# Nanobody mutations at the interface with an LPS-assembly lipoprotein

The target was the LPS-assembly lipoprotein of Actibacterium pelagium, possibly a single domain of it.

Target sequence: MGLAALPLAGCGYQPAHGTRGAASAALGNIRIQDPTDEAAFELVEQLERRLSGEGNPTHELRYTISTNRRRLAVTEEEITTGYNLNGRVDFQIVDLRDQSIATQGSVSNFSTYSATANTVAARASERDARRRLMVMLADDLTARLIATAGTWAT

Starting nanobody, numbered sequentially along the chain: QVQLVESGGGLVQPGGSLRLSCAASGFTVSTYTMAWFRQAPGKEREGVSWLSAPPDFTTYVDSVKDRFTISRHNANNTVYLQMNMLKPEDTAIYYCAAKRPKDGPFTKDTADYWGQGTQVTVSS

The predicted pose of the binder on its target:
Amino acid sequence: MGLAALPLAGCGYQPAHGTRGAASAALGNIRIQDPTDEAAFELVEQLERRLSGEGNPTHELRYTISTNRRRLAVTEEEITTGYNLNGRVDFQIVDLRDQSIATQGSVSNFSTYSATANTVAARASERDARRRLMVMLADDLTARLIATAGTWAT
Amino acid sequence: QVQLVESGGGLVQPGGSLRLSCAASGFTVSTYTMAWFRQAPGKEREGVSWLSAPPDFTTYVDSVKDRFTISRHNANNTVYLQMNMLKPEDTAIYYCAAKRPKDGPFTKDTADYWGQGTQVTVSS
Repeated sequence: MGLAALPLAGCGYQPAHGTRGAASAALGNIRIQDPTDEAAFELVEQLERRLSGEGNPTHELRYTISTNRRRLAVTEEEITTGYNLNGRVDFQIVDLRDQSIATQGSVSNFSTYSATANTVAARASERDARRRLMVMLADDLTARLIATAGTWAT
Repeated sequence: QVQLVESGGGLVQPGGSLRLSCAASGFTVSTYTMAWFRQAPGKEREGVSWLSAPPDFTTYVDSVKDRFTISRHNANNTVYLQMNMLKPEDTAIYYCAAKRPKDGPFTKDTADYWGQGTQVTVSS
């Protein structure tokens, strides 16, 4: 490989036998738990773009999303000027062949937004921050699943 | 030292119910993935149900789905398996198992801790 960025940066490598072949197949055959709220809809949309499964699923991704808003900055007059929106996704991969837990864990991230007195603008800022947070959590979760697939996708 | 002690097994007629208990000591059950396995005569030990650390994901093999329920009671550090609509095919020694929260499947070969088992017999 070395300078085979062309072949390694492309798709797969030659030949794909053993653990890497199984891991690649499993990553392409994950069924994602159906979303039931706005945060879950955004997370699942991002995950499906990254983990596009086209065949019969061999694994199922289950998740729970938790968010918490904290003040980021306060003036001398105790006026909040910014917020952190912290997020955590707890997840589990179930092997559909025997219904065992293949792996589980969590990913965490945060987004920020400015405080404002305007109610409409404040809601828009928070919704945007929640969307950005879900995108980052999906990236983190995808990276975690790829990095650990050699362990759980056998 | 870690111990898992199962109880609640016994003889029951088909269609009946039993509740198995797994009392744990030496670790906190809510920080591990807990599971029930069973071994019927002449067969390999097989997984039955799994319960993760919070947020408490549960998984069941198809043959027991909708009849068995795994649960955890943190105050007594105990895991339960409620078994309803029991069939002769459910006859087995049932084992409680625990696995540290790390990557990899939770199978009979990867469990970190096992109990001694409790006998469940379903026959008329």

All structures and binding effects described here were predicted by computation, and none was measured in a laboratory.

## The CDR3 tip and the CDR2 face

The first variant combined p.Gly104Arg and p.Pro105Lys in the nanobody's CDR3, and predicted binding was essentially unchanged. Where Pro105 had only grazed the target, Lys105 formed salt bridges with target Asp95 and Asp98. Arg104, however, lost the backbone hydrogen bond that glycine had made with target Ala102. The gain and loss may have cancelled, and the starting design remained the parent, the best design so far.

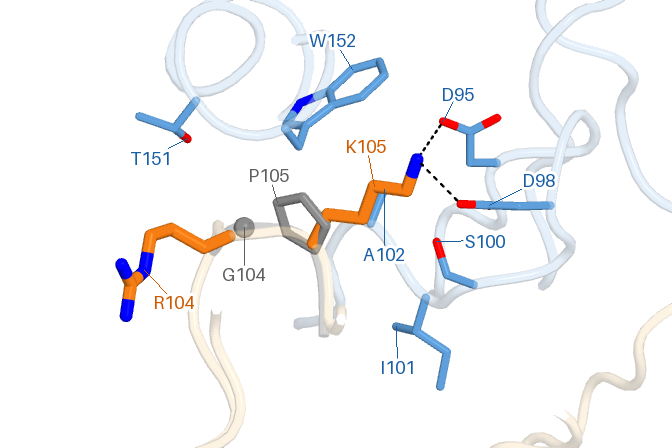
Binder p.Gly104Arg and p.Pro105Lys near target Asp95, Asp98 and Ala102, with old side chains gray, new ones orange and target residues blue. Dashes in these pictures mark polar contacts in a single prediction; a bond that most other predictions lack is treated as absent in the text.

In CDR2, p.Ser52Phe was predicted to weaken binding severely. The serine had made glancing contact with target Gln92, Ile101 and Gln104, and with phenylalanine the nanobody could not be placed reliably. A small residue with little contact may still occupy a space too tight for a ring.

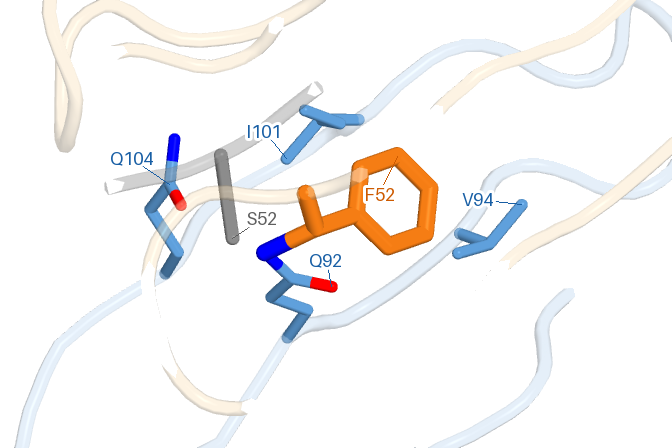
Binder p.Ser52Phe with target Gln92, Ile101 and Gln104.

The calculation strongly disfavored p.Phe106Leu in CDR3. Phe106 had shared a main-chain hydrogen bond with target Ile101, and the variant had no dependable binding mode. Leucine can make the same bond, so that contact did not explain the loss. Perhaps the ring supported the loop's shape.

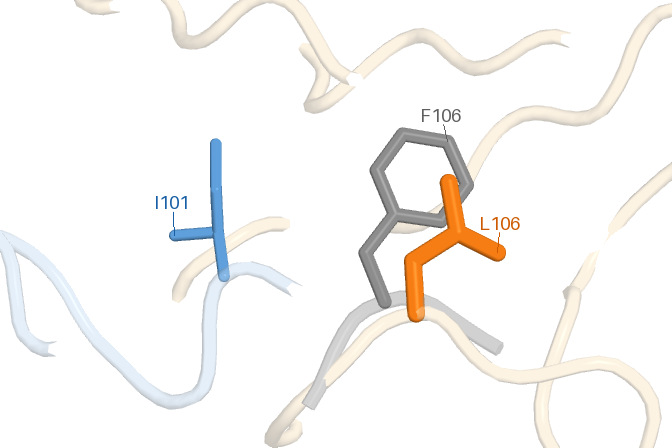
Binder p.Phe106Leu beside target Ile101.

For p.Phe57Ser in CDR2, the predicted effect was strongly negative. The ring had rested against target Arg62, Tyr63, Asp90, Phe91 and Gln92, and no convincing complex emerged without it. This parent probably relied on that broad cover, which serine was too small to provide.

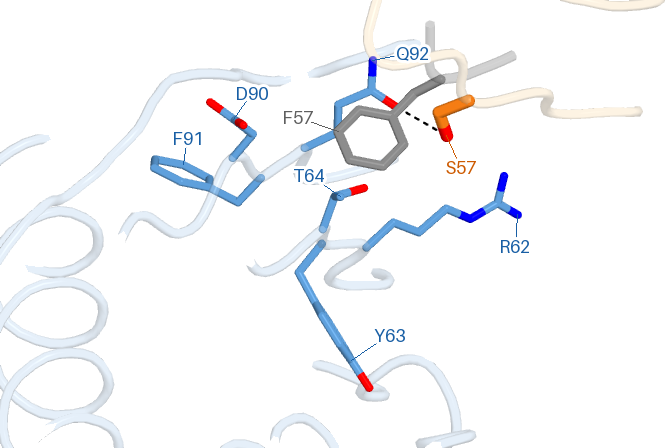
Binder p.Phe57Ser with target Arg62, Tyr63, Asp90 and Gln92.

Together, p.Trp50His in CDR2 and p.Asp103Gln in CDR3 were predicted to diminish binding greatly. Trp50 had lain along target Gln99, Ser100 and Ile101, while Asp103 had a hydrogen bond to target Thr103 and a salt bridge with target Arg144. The variant's placement was uncertain, and either the smaller ring or the missing charge could have been responsible.

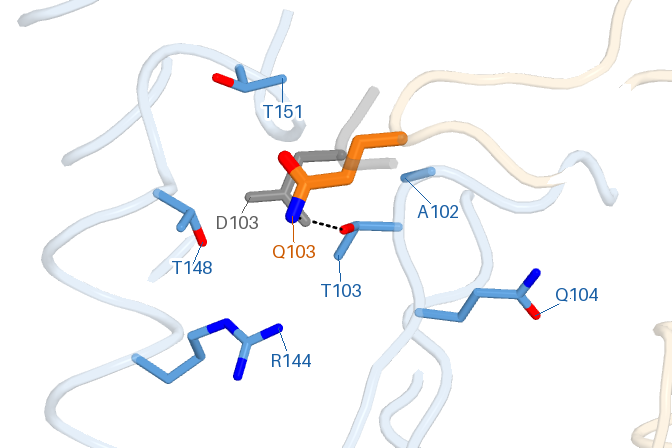
Binder p.Asp103Gln near target Thr103, Arg144 and Thr148.

A variant with p.Ser52Val, p.Asp103Ser and p.Pro105Thr was heavily disfavored by the calculation. It put a branched side chain at CDR2 position 52, removed the acid facing target Arg144 and released a proline's constraint on CDR3. With no trustworthy complex to inspect, these possible causes could not be separated.

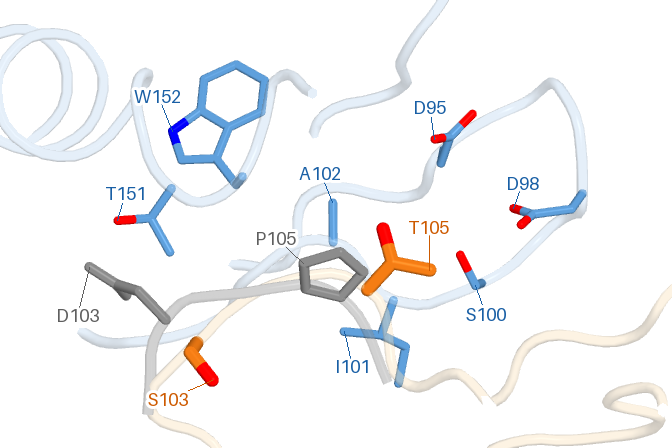
Binder p.Asp103Ser and p.Pro105Thr, laid onto the parent's pose, near target Asp95, Ala102 and Thr151.

Combining p.Thr33Arg, p.Phe57Pro and p.Asp103Glu, one in each CDR, had a large negative predicted effect. Thr33 had hydrogen-bonded to target Gln104, and arginine may have been too long there. Proline removed the ring beside target Arg62, while glutamate kept the charge but lengthened its reach. No reliable arrangement was found, and the starting design was still the parent.

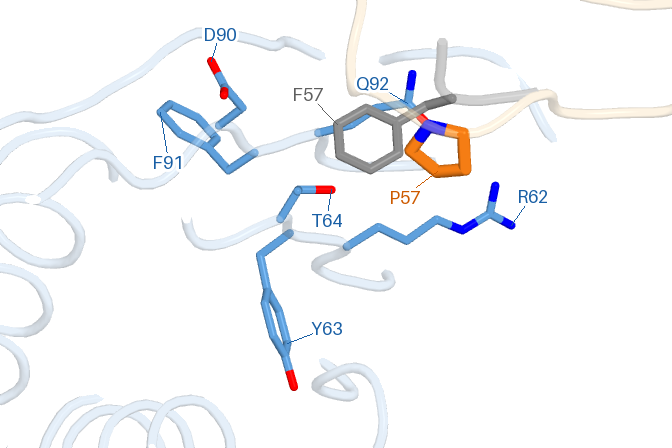
Binder p.Phe57Pro, superimposed on the parent's pose, with target Arg62, Asp90 and Gln92.

## Around the target's Asp95 to Ile101 segment

The mutations p.Trp50Tyr, p.Lys102Arg and p.Pro105Lys were together predicted to strengthen binding, and all were carried forward. Tyr50 preserved tryptophan's contacts with target Gln99, Ser100 and Ile101. Arg102 brushed target Ala102 and Thr103, where lysine had made no lasting contact. Lys105 again paired with target Asp95 and Asp98, despite the like charge of target Arg97 nearby. Binder Thr59 and Pro101 also gained contacts with target Val94 and Gln104, respectively.

Unlike the first variant, this one added the salt bridges while keeping binder Gly104. That plausibly made the difference, although no mutation in the set was tested alone.

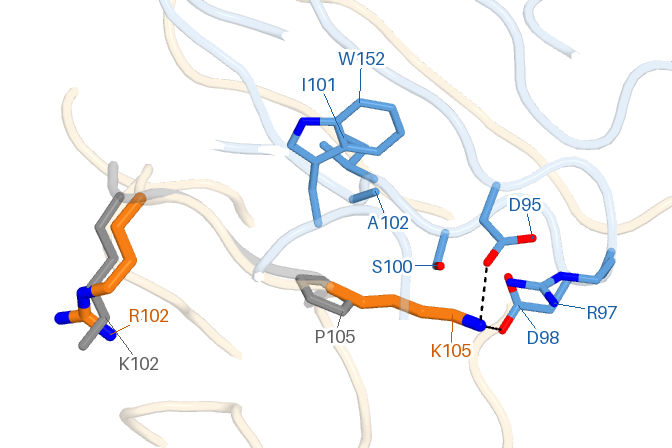
Binder p.Pro105Lys and p.Lys102Arg with target Asp95, Arg97, Asp98 and Ala102.

On this parent, p.Phe57Tyr, p.Thr59Val and p.Pro101Tyr were predicted to weaken binding sharply. Thr59 in CDR2 had touched target Val94 and Gln99 and hydrogen-bonded to the latter's backbone. Valine has a similar shape but no hydroxyl, and the tyrosines added bulk near target Arg62 and Gln104. Any of these changes might explain why the model found no settled fit.

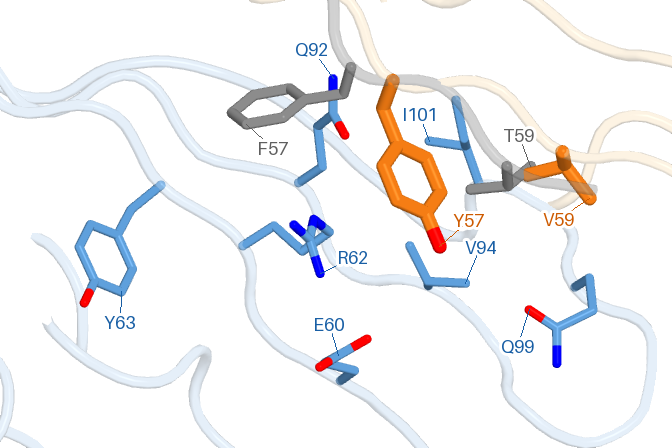
Binder p.Phe57Tyr and p.Thr59Val near target Arg62, Val94 and Gln99.

Tested alone, p.Thr59Tyr was strongly disfavored by the calculation. The complex became uncertain, so the fate of the contacts with target Val94 and Gln99 could not be read. Tyrosine carries its hydroxyl much farther out, and both replacements at this position were consistent with a need for a short, hydrogen-bonding side chain.

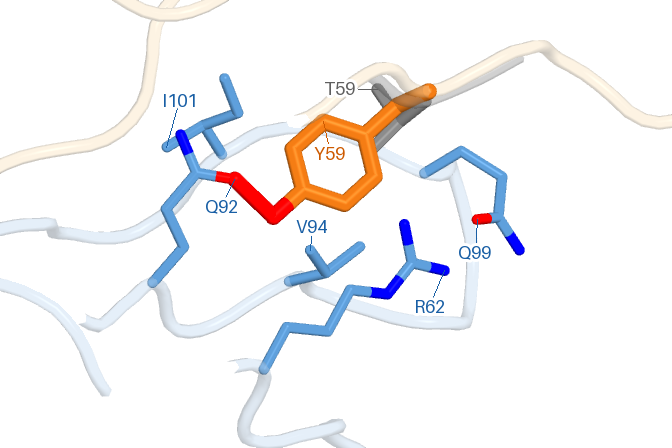
Binder p.Thr59Tyr beside target Val94, Gln99 and Ile101.

In CDR1, p.Thr33Ile was predicted to boost binding, and this variant became the parent. Threonine's hydrogen bond to target Gln104 gave way to nonpolar contact with target Ile101, while the backbone of binder Ala53 picked up a bond to that glutamine. The exchange probably buried hydrophobic surface without leaving a polar group unpaired. Meanwhile, binder Phe57 gained target Val94 as a neighbor and lost target Tyr63, Asp90 and Phe91.

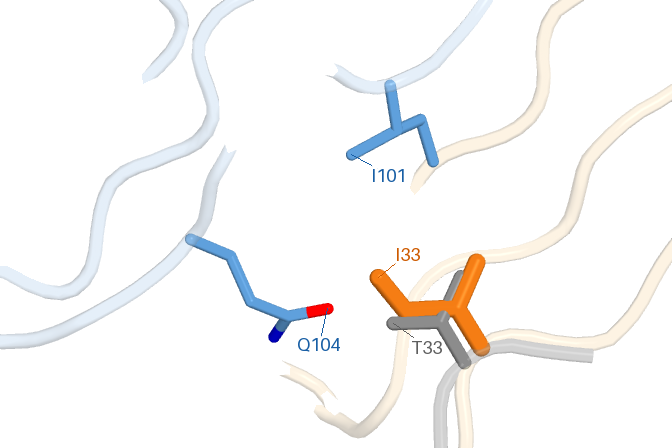
Binder p.Thr33Ile with target Ile101 and Gln104.

## The target strands carrying Arg62, Gln92 and Gln104

The CDR2 pair p.Phe57Ser and p.Thr58Tyr had a positive predicted effect, and both were kept in the parent. Phe57 had leaned against target Arg62, Gln92 and Val94. Ser57 retained contact with that glutamine and hydrogen-bonded to the arginine. Tyr58 bonded to the same arginine through its backbone, restoring a starting interaction that Thr58 no longer held steadily.

The serine mutation had been strongly disfavored alone in the starting design. By now the ring covered less of the target and may have been easier to give up, or Tyr58 may have compensated. The variants did not distinguish these explanations.

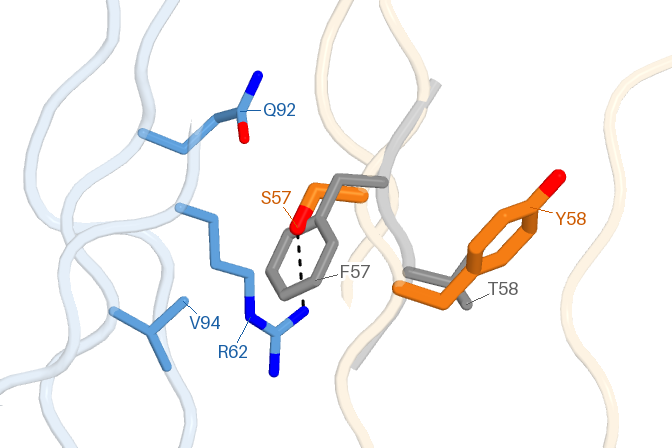
Binder p.Phe57Ser and p.Thr58Tyr with target Arg62, Gln92 and Val94.

Next, p.Ile33Lys, p.Pro55Leu and p.Ser57Trp were predicted to diminish binding drastically. Lysine put a charge where isoleucine had met target Ile101. Leucine replaced a rigid CDR2 proline seated against target Thr64 and Asp90, and tryptophan removed the small hydroxyl side chain beside target Arg62. Each was a plausible liability, but the modelled complex was too uncertain to single one out.

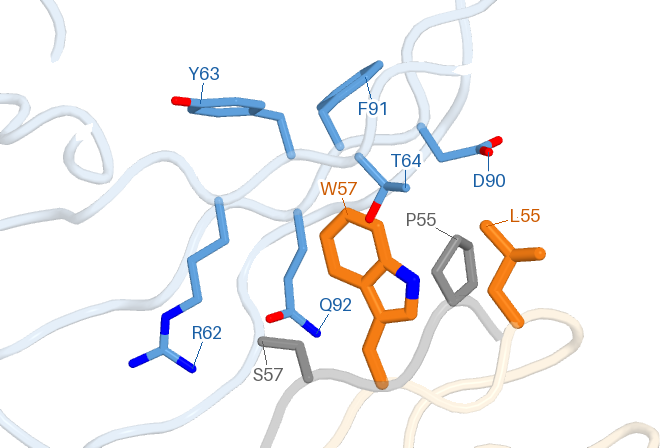
Binder p.Ser57Trp and p.Pro55Leu near target Arg62, Thr64 and Asp90.

The calculation disfavored the combination of p.Ser52Gly, p.Arg102Glu and p.Gly104Asn. Gly52, like serine, only skimmed the target. The backbone of Glu102 bonded to target Thr103, and binder Asp103 regained its salt bridge with target Arg144 while adding backbone bonds with target Thr151 and Trp152. However, Asn104 lost glycine's bond to target Ala102. That loss, or a looser CDR2, may have outweighed the new interactions.

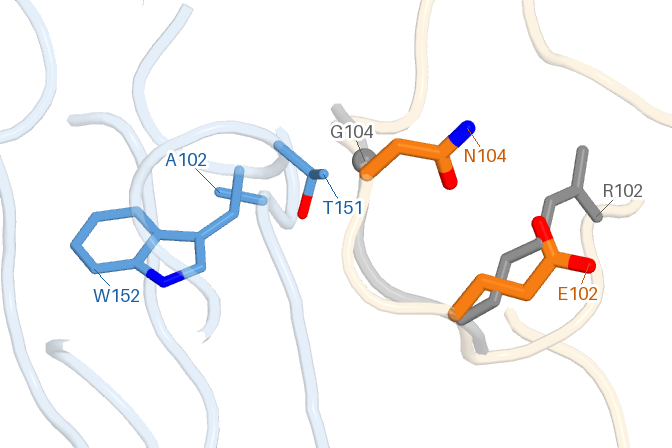
Binder p.Gly104Asn and p.Arg102Glu with target Ala102, Thr151 and Trp152.

With p.Leu51Asn, p.Ser57His and p.Gly104Phe, the predicted effect was about neutral, so the parent stayed. Asn51 gave up a faint contact with target Ile101. His57 kept a hydrogen bond to target Arg62, although binder Tyr58 lost its own. Phe104 traded the bond with target Ala102 for contact with target Thr151, and binder Asp103 gained a main-chain bond with target Trp152. These exchanges appeared to balance.

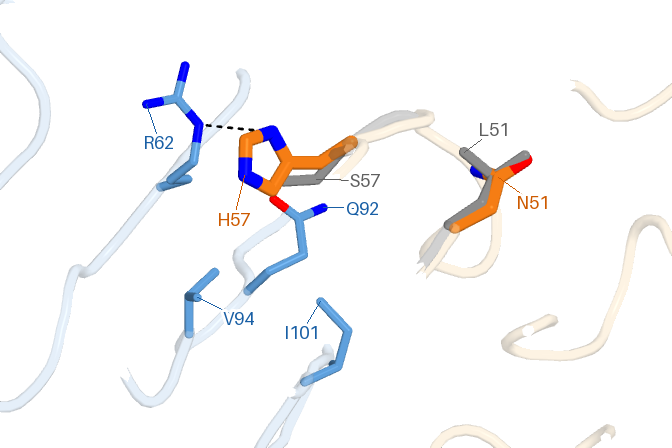
Binder p.Ser57His and p.Leu51Asn near target Arg62, Gln92 and Ile101.

Introducing p.Ile33Ala, p.Tyr50His and p.Pro54Asn was predicted to weaken binding greatly. Ile33 and Tyr50 had both pressed against target Ile101, and shrinking them probably uncovered it. Pro54 had scarcely reached target Gln104 but may have stiffened CDR2. The variant gave no credible complex in which to check either idea.

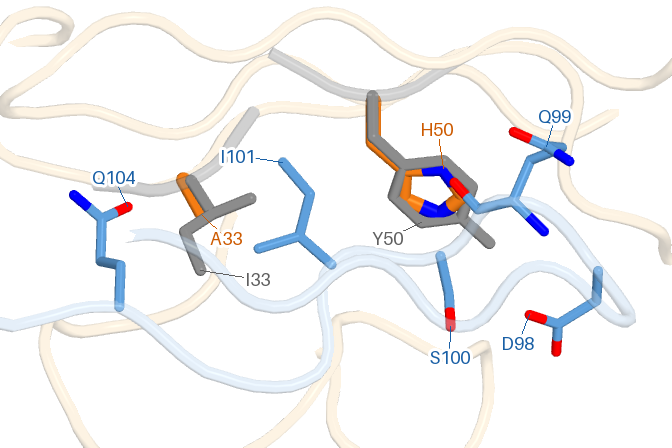
Binder p.Tyr50His and p.Ile33Ala, overlaid on the parent's pose, with target Gln99, Ser100 and Ile101.

The set p.Met34Val, p.Ala53Ile and p.Pro55Asp had a strongly negative predicted effect. Met34 in CDR1 had no persistent target contact, so any influence was probably indirect. Isoleucine may have crowded the backbone bond from position 53 to target Gln104, and Asp55 may have been repelled by target Asp90. The binding geometry remained unresolved.

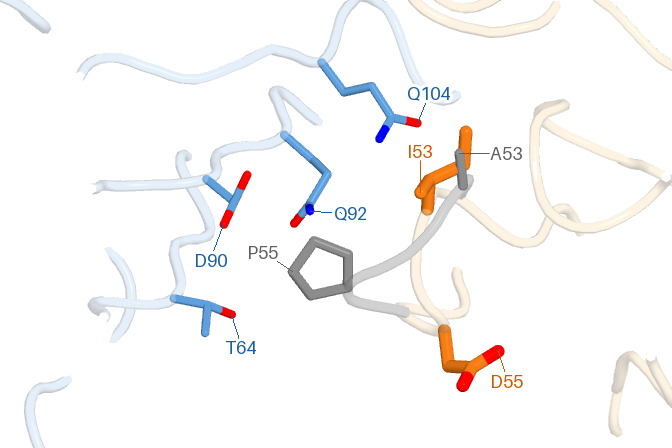
Binder p.Ala53Ile and p.Pro55Asp, laid onto the parent's pose, near target Thr64, Asp90 and Gln104.

## The interface as a whole

The best design carried p.Thr33Ile, p.Trp50Tyr, p.Phe57Ser, p.Thr58Tyr, p.Lys102Arg and p.Pro105Lys. The calculation favored it by a wide margin over the start and modelled its interface with confidence.

Final nanobody: QVQLVESGGGLVQPGGSLRLSCAASGFTVSTYIMAWFRQAPGKEREGVSYLSAPPDSYTYVDSVKDRFTISRHNANNTVYLQMNMLKPEDTAIYYCAAKRPRDGKFTKDTADYWGQGTQVTVSS

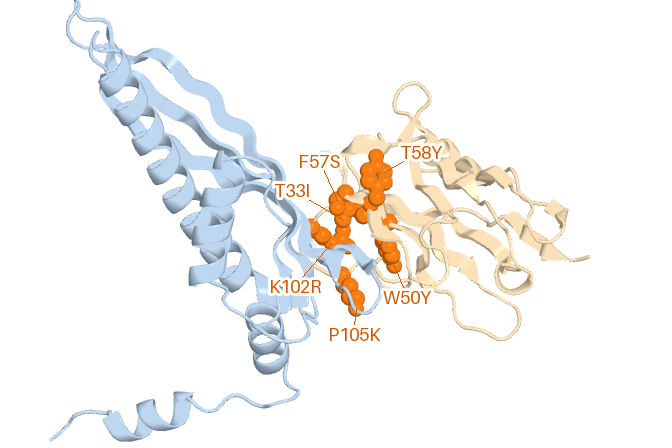
The final complex, with the target pale blue, the binder pale orange and side chains that differ from the start as orange spheres.

The predictions favored a binder that covered target Ile101 with a hydrophobic side chain at position 33 and a large aromatic one at 50. In CDR3, they favored Gly104 and Phe106 pairing with the backbone of target Ala102 and Ile101, accompanied by Lys105 facing target Asp95 and Asp98. Binder Asp103 kept its bond to target Thr103, although the best design lacked its original salt bridge.

In CDR2, the favored arrangement had small residues at 52 and 53, Pro55 against target Thr64 and Asp90, and Thr59 bonded to the backbone of target Gln99. Position 57 depended on context: phenylalanine suited the starting design, whereas serine beside Tyr58 suited the later parent, both residues hydrogen-bonding to target Arg62.

The clearest things to avoid, according to the predictions, were aromatic bulk at binder positions 52 and 59 and leucine at 106. Evidence from combined mutations also argued, less directly, against a positive charge at 33, histidine at 50 and the replacement of Pro55 or Asp103.